Binding a helical site on a DUF5667 protein

The target is a DUF5667 domain-containing protein from the Patescibacteria group, and its sequence here may represent only one domain. The site is helical, with hydrophobic and aromatic side chains set among charged ones.

Target sequence: MGEISSIEGASVSGRPRKKGSIWATLGIAGALAGTAPASADAQDFNWGQFGRGLVGGLVQGQREREGQERCLQTQIPSAEELVFNAENEFETATARAHENADSALESLSHRTDLTPRARDIEERRVQTNRLSALNDARSRLAMAYHIADERVRSCTPRR

Starting 64-residue minibinder: MEAIEKFKEFLKKLVESSDGNGEFESFRQMSEVVEEVKNDEDADELIEELIRLRRKVIRKMKKN

Predicted complex (target, then binder):
Amino acid sequence: MGEISSIEGASVSGRPRKKGSIWATLGIAGALAGTAPASADAQDFNWGQFGRGLVGGLVQGQREREGQERCLQTQIPSAEELVFNAENEFETATARAHENADSALESLSHRTDLTPRARDIEERRVQTNRLSALNDARSRLAMAYHIADERVRSCTPRR
Amino acid sequence: MEAIEKFKEFLKKLVESSDGNGEFESFRQMSEVVEEVKNDEDADELIEELIRLRRKVIRKMKKN
């Protein structure tokens, strides 16, 4: 599990209330560069046999990495778009849930035909409906994150 | 909450390092946080703050 950096935004909110090419920098290129001899008079060293063995192994590993990298280059932007849309929908849905509850409570406050018990029951019903809408929005958000994670993970089956 | 603390620690490390799993690992961490707090009456403000933090970190990473 990775660690989380100190992100300051949370402590400032009065209402209670975050890679480019990281995947491409694995050491295969470095290993290839680091193993090349520089001697011009290395007649005792078989450059052909050394090169064939080294290049053959690196080409196989490099093709697998290139396939994963191409997949990630496609899937990460797609997954991020899915998540950004779901996050925006969550903010809209939660704002609407609160607005609907506030509007219903305001209408209820103008009713003069309710006993205290009936008013309490109706107020509880408004809050139950608000919480149900919030739970629905949260479930859709969590599912979107889950789908995004699986989309990206599909590029690396052995994780 | 445990998942929230793990997520904050993850974001802190992501900003401080060039680790290769950052962007998609945040998806899994967010899914876990939202599921953990889903039934909390006041979770929306927390979730919105975590969304802003995730987006801020991702934006900083893409600039590098």
């Amino acid at each position: 599990m990775g660690e989380i950096s100190s992100i300051e935004g949370a402590s400032v909110s009065g209402r209670p209330r975050k890679k480019g090419s990281i995947w491409a920098t694995l050491g295969i290129a470095g290993a290839l560069a680091g193993t090349a001899p520089a001697s011009a008079d290395a007649q005792d060293f078989n450059w052909g046999q050394f090169g064939r063995g080294l290049v053959g192994g690196l080409v196989q590993g490099q093709r697998e990495r290139e396939g994963q990298e191409r997949c990630l280059q496609t899937q990460i932007p797609s997954a991020e778009e899915l998540v950004f849309n779901a996050e925006n929908e969550f903010e809209t849905a939660t704002a609407r849930a609160h607005e609907n509850a506030d509007s219903a409570l305001e209408s209820l406050s103008h009713r003069t035909d309710l006993t205290p018990r009936a008013r309490d029951i109706e107020e509880r019903r408004v809050q139950t409906n608000r919480l149900s809408a919030l739970n629905d929005a949260r479930s859709r958000l969590a599912m979107a994150y889950h789908i995004a994670d699986e989309r990206v993970r599909s590029c690396t089956p052995r994780r | 909450m445990e998942a929230i603390e793990k997520f904050k620690e993850f974001l802190k490390k992501l900003v401080e390092s060039s680790d290769g799993n950052g962007e998609f690992e945040s998806f899994r961490q967010m899914s876990e946080v939202v599921e953990e707090v889903k039934n909390d009456e006041d979770a929306d403000e927390l979730i919105e703050e975590l969304i802003r933090l995730r987006r801020k970190v991702i934006r900083k990473m893409k600039k590098n």

All structures and effects on binding described here are computed predictions, not measurements.

At the start, the binder's second helix lays Phe27, Met30 and Val34 along a target surface that includes Val83, Ala142, Tyr145 and Val152. Its third helix sets Ile47 and Ile51 against target Phe90, while its Arg54 and Arg55 pair with target Glu87. Each variant carries swaps in the binder and is compared with the parent, the best design so far.

1. Asparagine 21 to methionine with valine 57 to aspartate may leave the binder about as potent as the parent in the prediction. Position 21 in the second helix has no lasting contact with either side chain, and Asp57 in the third only grazes target Ala29 and Leu32. Both appear peripheral, and the starting design remains the parent.

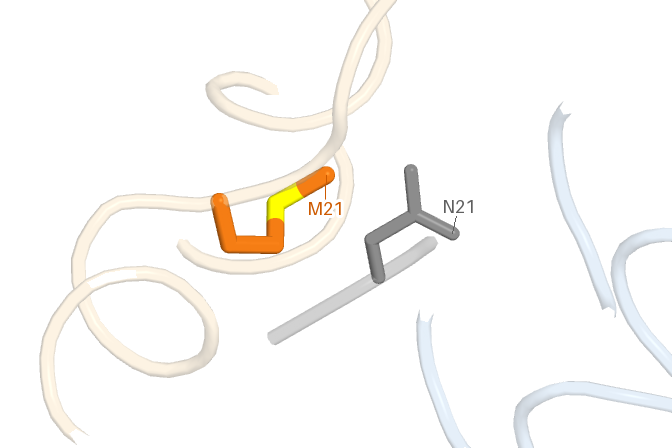
Asparagine 21 to methionine has no target residue near enough to draw; close-ups show old side chains in gray, new ones in orange and target residues in blue. In every panel, a dashed line is a polar contact in that particular model; the text goes by what most predictions agree on, which may be fewer bonds.

2. Valine 34 to tyrosine with glutamate 35 to valine is predicted to bind worse than the parent. In the second helix, Val34 fits among target Arg138, Leu141, Ala142 and Tyr145, and Glu35 rests against Ala142. The variant docks differently, with Tyr34 merely brushing target Ala10 and Arg138 and Val35 out of contact. The ring may be too large for the valine's place, and the pair is dropped.

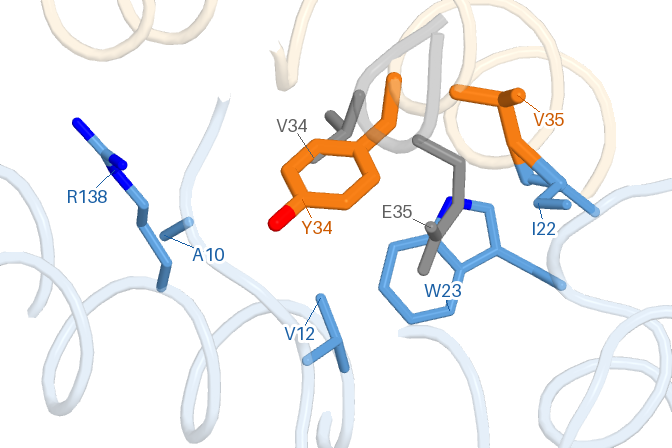
Valine 34 to tyrosine and glutamate 35 to valine, shown with target Ala10, Trp23 and Arg138.

3. With serine 31 to histidine and aspartate 44 to asparagine, the model suggests better binding. His31 trades the serine's hydrogen bond to the backbone of target Ala142, and its contact with Tyr145, for packing against Ala142 and His146. In the third helix, Asp44 has a salt bridge to target Arg138 and a hydrogen bond to His98. Asn44 instead nestles among target Phe90, Thr94, Leu134 and Arg138, hydrogen-bonding to Thr94 and Arg138. A neutral amide may suit this partly hydrophobic recess, although the swaps cannot be credited separately. This variant becomes the parent.

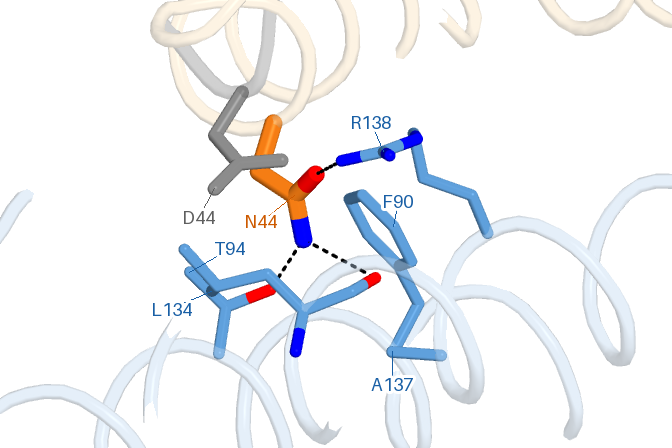
Aspartate 44 to asparagine, shown with target Phe90, Thr94, Leu134 and Arg138.

4. For arginine 28 to methionine with leucine 50 to phenylalanine, the computed outcome is a loss. Met28 in the second helix still meets target Asp149 but cannot form the arginine's salt bridge. Position 50 remains marginal, grazing target Tyr145 instead of Leu26. Losing the charge pair is a plausible cause, as is the lost contact between binder His31 and target His146. The parent stands.

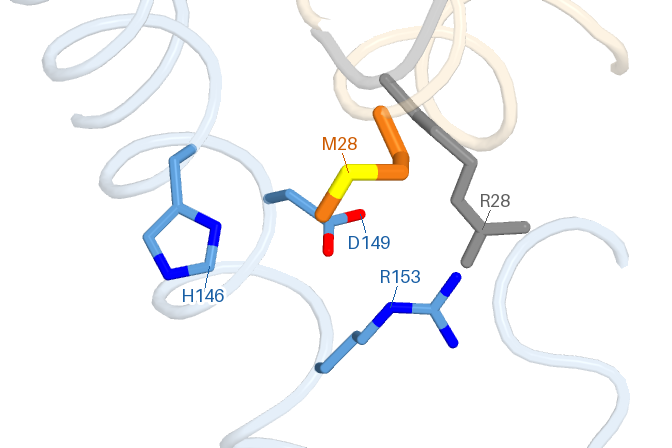
Arginine 28 to methionine, shown with target His146, Asp149 and Arg153.

5. Glutamate 41 to aspartate with lysine 62 to threonine may leave predicted potency about unchanged. In the loop, Asp41 gives up the glutamate's salt bridge to target Arg15 and lies against Leu131. Near the end of the third helix, Thr62 meets target Phe45 and Phe50, where the lysine has no steady partner. These exchanges may balance or simply matter little, and neither is kept.

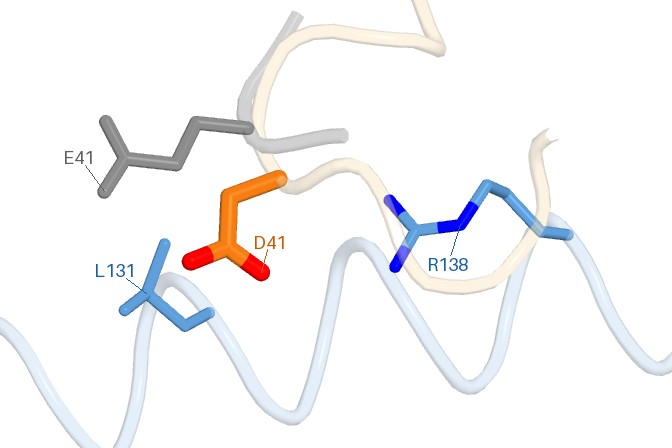
Glutamate 41 to aspartate, shown with target Leu131 and Arg138.

6. Isoleucine 4 to phenylalanine with asparagine 44 to leucine gives a variant expected to bind worse. Position 4 in the first helix stays clear of the target. Leu44 retains contact with target Arg138 but loses Phe90, Thr94, Leu134 and the asparagine's hydrogen bonds. Since the two side chains are similar in size, this suggests that the recess needs polar groups as well as a fit. The parent is retained.

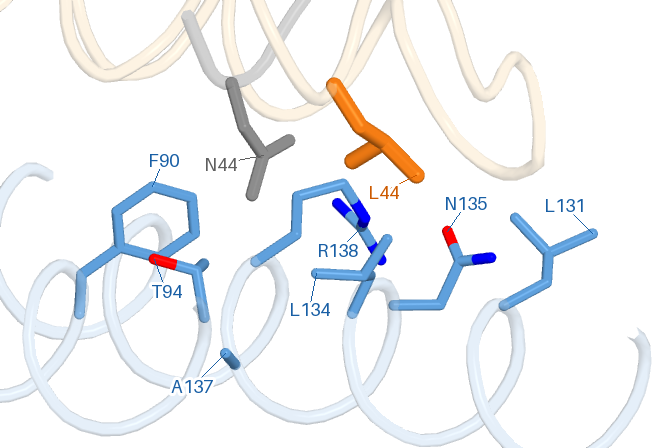
Asparagine 44 to leucine, shown with target Phe90, Thr94, Leu134 and Arg138.

7. With lysine 12 to arginine and glutamate 41 to arginine, the modelled binder holds the target about as well as the parent. Position 12 in the first helix makes no lasting contact. Arg41 loses the salt bridge to target Arg15 and only skims Ala10. That bridge has now been removed twice without a net cost, so it seems dispensable. The parent is unchanged.

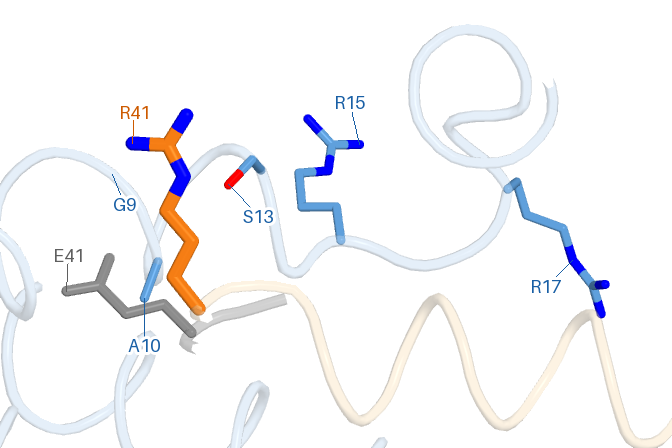
Glutamate 41 to arginine, shown with target Ala10, Ser13, Arg15 and Arg17.

8. For leucine 53 to arginine with arginine 55 to leucine, the predicted result is a large loss. The model cannot place this variant reliably, so only the parent's contacts offer clues. There, Arg55 in the third helix lies against target Phe84, pairs with Glu87 and hydrogen-bonds to Asn88 and the Phe84 backbone. Leucine cannot supply those polar bonds. Leu53 has no steady target contact, but a charge there could disturb the binder's own packing. Both swaps are discarded.

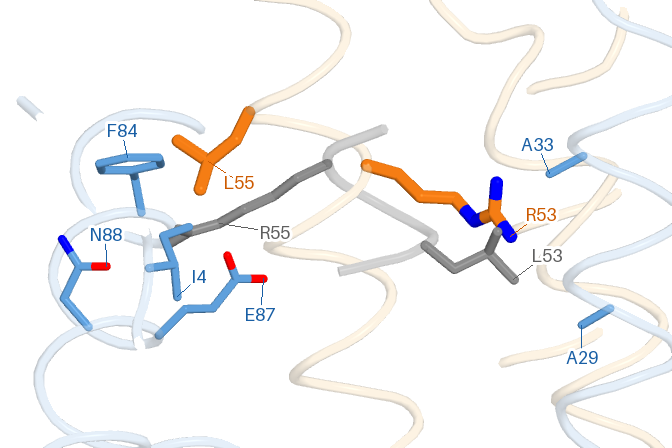
Arginine 55 to leucine and leucine 53 to arginine, shown with target Phe84, Glu87 and Asn88.

9. Phenylalanine 24 to valine with lysine 63 to alanine may make the binder more potent, according to the model. The smaller Val24 keeps the second helix's contact with target Val152, and position 63 stays unengaged. As the binder shifts, its Phe27 leaves target Asp149 and Val152 and gains Tyr145, while its Lys62 forms a salt bridge with target Glu80. The benefit may come from this resettling, though neither swap is tested alone. This variant becomes the parent.

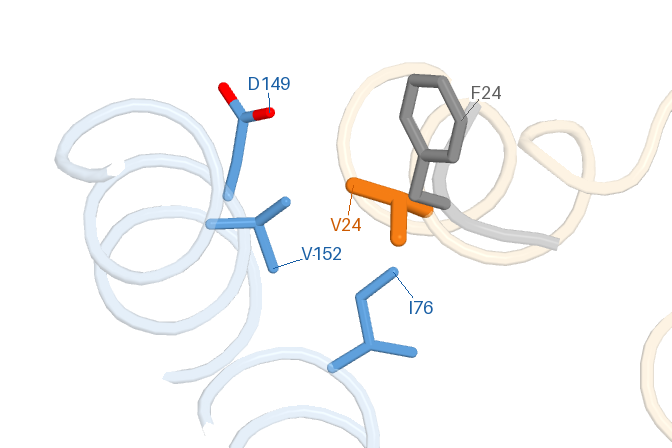
Phenylalanine 24 to valine, shown with target Ile76, Asp149 and Val152.

10. Methionine 61 to alanine with lysine 62 to alanine is computed to bind far worse. Ala62 cannot maintain the salt bridge to target Glu80, and the binder adopts a different pose. Met61 has no steady target contact, though shortening it might affect the binder's fold. The lost bridge is the more direct explanation, and the parent stands.

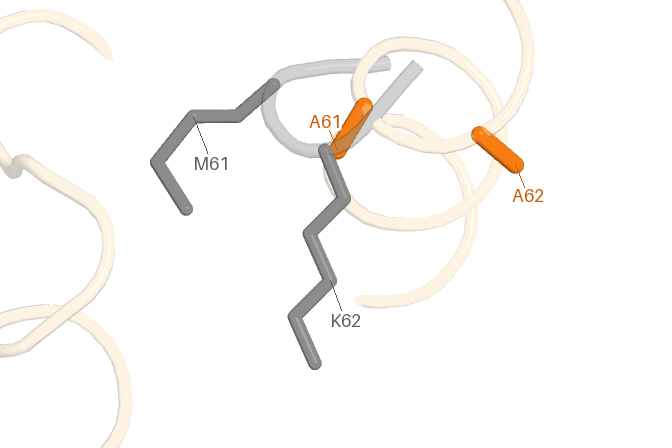
Lysine 62 to alanine and methionine 61 to alanine, with no target residue near enough to draw.

11. With arginine 28 to alanine and methionine 30 to leucine, the binder is expected to bind less well. Ala28 scarcely reaches target Asp149, against which the arginine rests, while Leu30 preserves the contact with Tyr145. The bridge from binder Lys62 to target Glu80 also disappears. Both replacements of Arg28 accompany a setback, which hints that a long, positive side chain suits this spot, but neither comes alone. The pair is dropped.

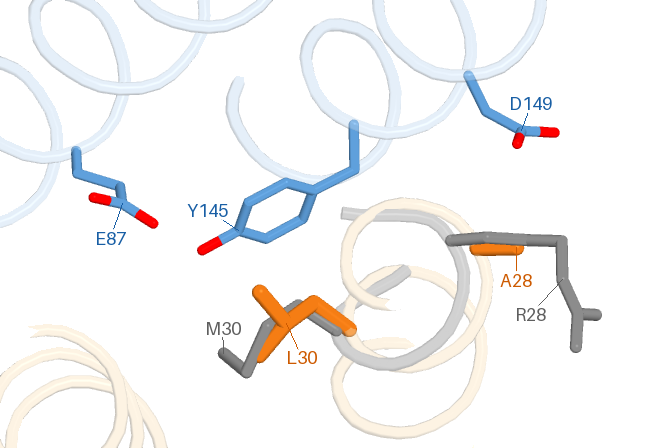
Methionine 30 to leucine and arginine 28 to alanine, shown with target Glu87, Tyr145 and Asp149.

12. For lysine 62 to alanine with asparagine 64 to glutamine, the modelled outcome is a large loss. The terminal position 64 is unengaged either way. Target Glu80 loses its salt bridge to Lys62, along with its contacts to binder Glu23 and Phe27. This second setback with Ala62 strengthens the case for the lysine. Its value seems to depend on the pose, since threonine is tolerated in variant 5, whose parent lacks the bridge. The current parent is kept.

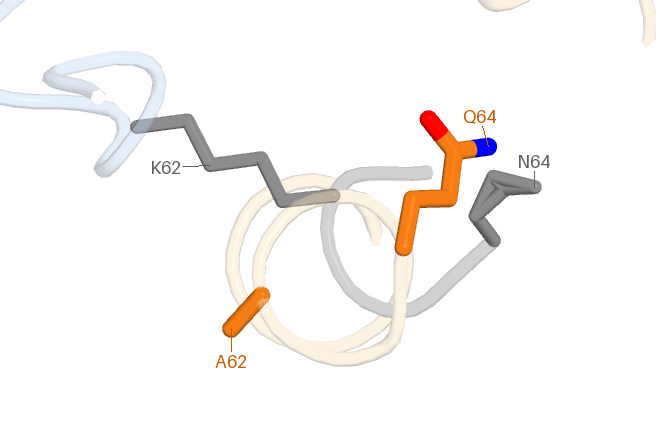
Lysine 62 to alanine and asparagine 64 to glutamine, with no target residue near enough to draw.

13. Glutamate 35 to lysine with aspartate 40 to glutamate may render the binder far less potent in the prediction. No dependable pose emerges. In the parent, Glu35 just brushes target Ala142 and the loop residue Asp40 has no steady partner, so the contacts do not explain the result. A positive charge in the neighborhood of target Arg138 could be unfavorable, but that is conjecture. Neither swap is carried forward.

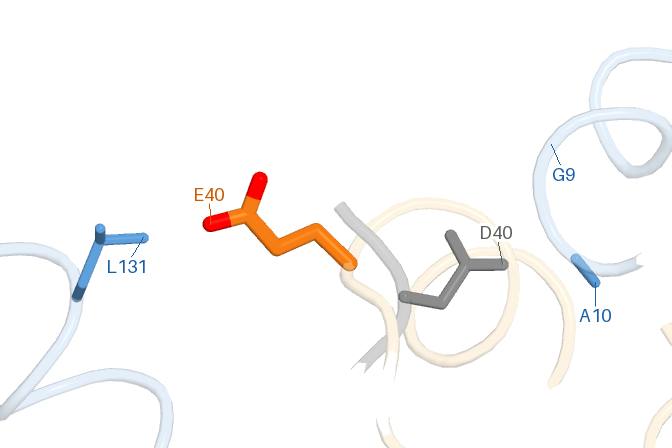
Aspartate 40 to glutamate, shown with target Gly9, Ala10 and Leu131.

14. Alanine 43 to leucine with glutamate 45 to phenylalanine is predicted to bind far worse. These positions flank Asn44 at the start of the third helix. Leu43 still meets target Arg138, but Phe45 loses the glutamate's hydrogen bond to target His98 and finds no replacement in a changed pose. Added bulk, the missing bond or both may unseat this end of the helix. The parent is retained.

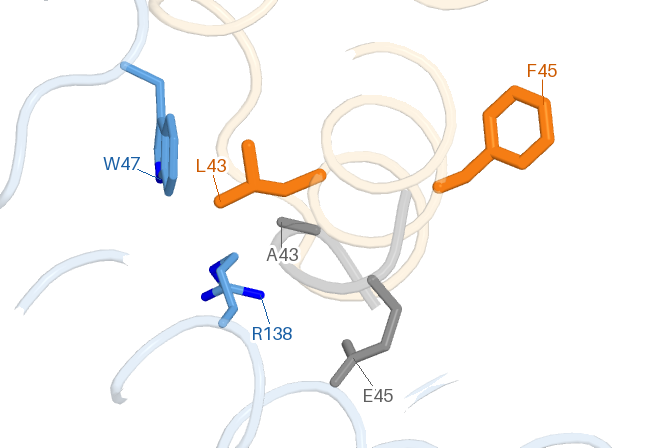
Alanine 43 to leucine and glutamate 45 to phenylalanine, shown with target Trp47 and Arg138.

15. With valine 34 to glutamate and lysine 38 to glutamate, the model points to weaker binding. The binder docks differently: Glu34 leaves target Arg138, Ala142 and Tyr145 for Trp47. In the loop, Glu38 lacks the parent's backbone hydrogen bond to Arg138 and only grazes target Ser13 and Gly14. Together with variant 2, this suggests that position 34 prefers a compact, nonpolar side chain. The parent stands.

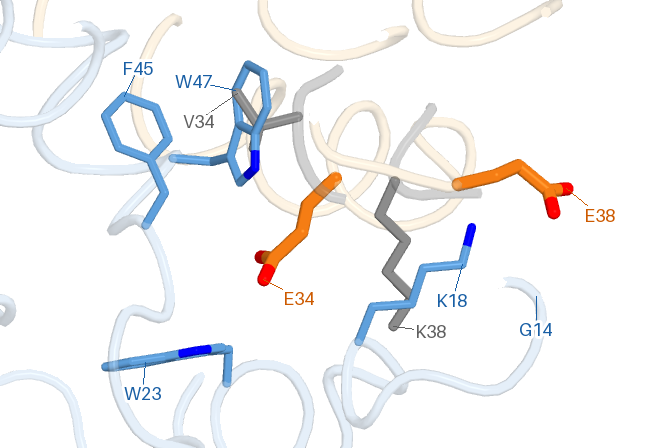
Valine 34 to glutamate and lysine 38 to glutamate, shown with target Gly14, Trp23 and Trp47.

16. For lysine 8 to arginine with glutamate 35 to tryptophan, the computed effect on binding is a large loss. Position 8 in the first helix remains unengaged. Trp35 reaches well beyond the glutamate's light touch on target Ala142, lying against Arg138, Ala142 and Tyr145 in a different pose. That is the surface binder Val34 occupies in the parent, so the new contacts may displace a better arrangement. The pair is discarded.

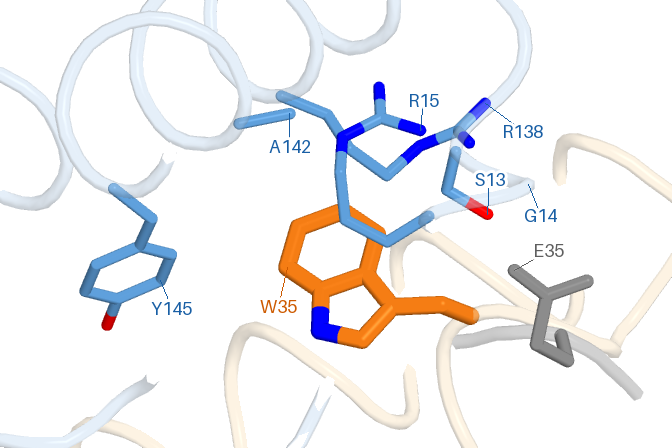
Glutamate 35 to tryptophan, shown with target Arg138, Ala142 and Tyr145.

17. Aspartate 42 to glutamate with arginine 54 to glutamate may make the binder far less potent, by the model's estimate. Loop position 42 has no steady contact before or after. Arg54 in the third helix pairs with target Glu87, which a glutamate would be expected to repel. The binder takes another pose, with Glu54 against target Gln127 and bridged to Arg124. This new charge pair apparently does not compensate, and the parent is kept.

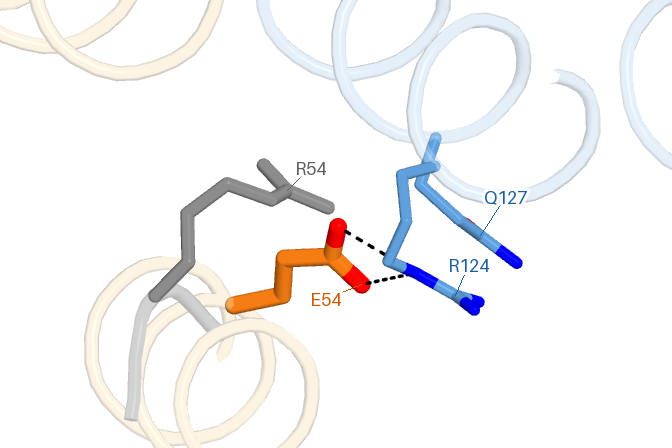
Arginine 54 to glutamate, shown with target Arg124 and Gln127.

The best design is variant 9, which carries phenylalanine 24 to valine, serine 31 to histidine, aspartate 44 to asparagine and lysine 63 to alanine. Its interface is modelled with confidence, and it is predicted to bind better than the starting design.

Final sequence: MEAIEKFKEFLKKLVESSDGNGEVESFRQMHEVVEEVKNDEDANELIEELIRLRRKVIRKMKAN

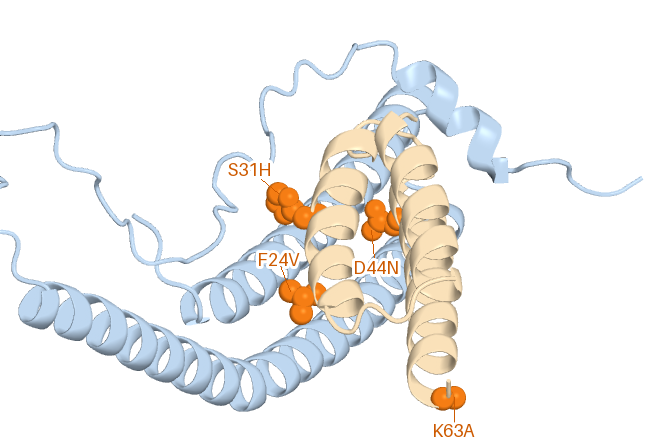
The final complex, with the target in pale blue, the binder in pale orange and side chains that differ from the start as orange spheres.

The predictions favor a binder that presents two helices with well-fitted nonpolar side chains. On the second helix, Val24 meets target Val152, Phe27 covers the patch around Val83 and Tyr145, and Met30 and a compact Val34 adjoin Tyr145, with His31 beside His146. On the third, Ile47 and Ile51 meet target Phe90. Binder Phe27, Ile47 and Ile51 are never swapped, so their roles rest on modelled contacts alone.

The favored polar groups are a neutral amide at binder position 44, between target Thr94 and Arg138, and a hydrogen-bonding partner at 45 for target His98. The target's acids appear to want long, positive side chains: Arg54 and Arg55 for Glu87, Lys62 for Glu80 and, less certainly, Arg28 for Asp149.

The predictions argue against removing those positive charges, putting leucine at 44, or adding bulk or charge at 34. They also discourage bulky residues at 43 and 45 and replacing Glu35, while loop position 41 tolerates either charge. Because every variant combines two swaps, each of these preferences remains an inference.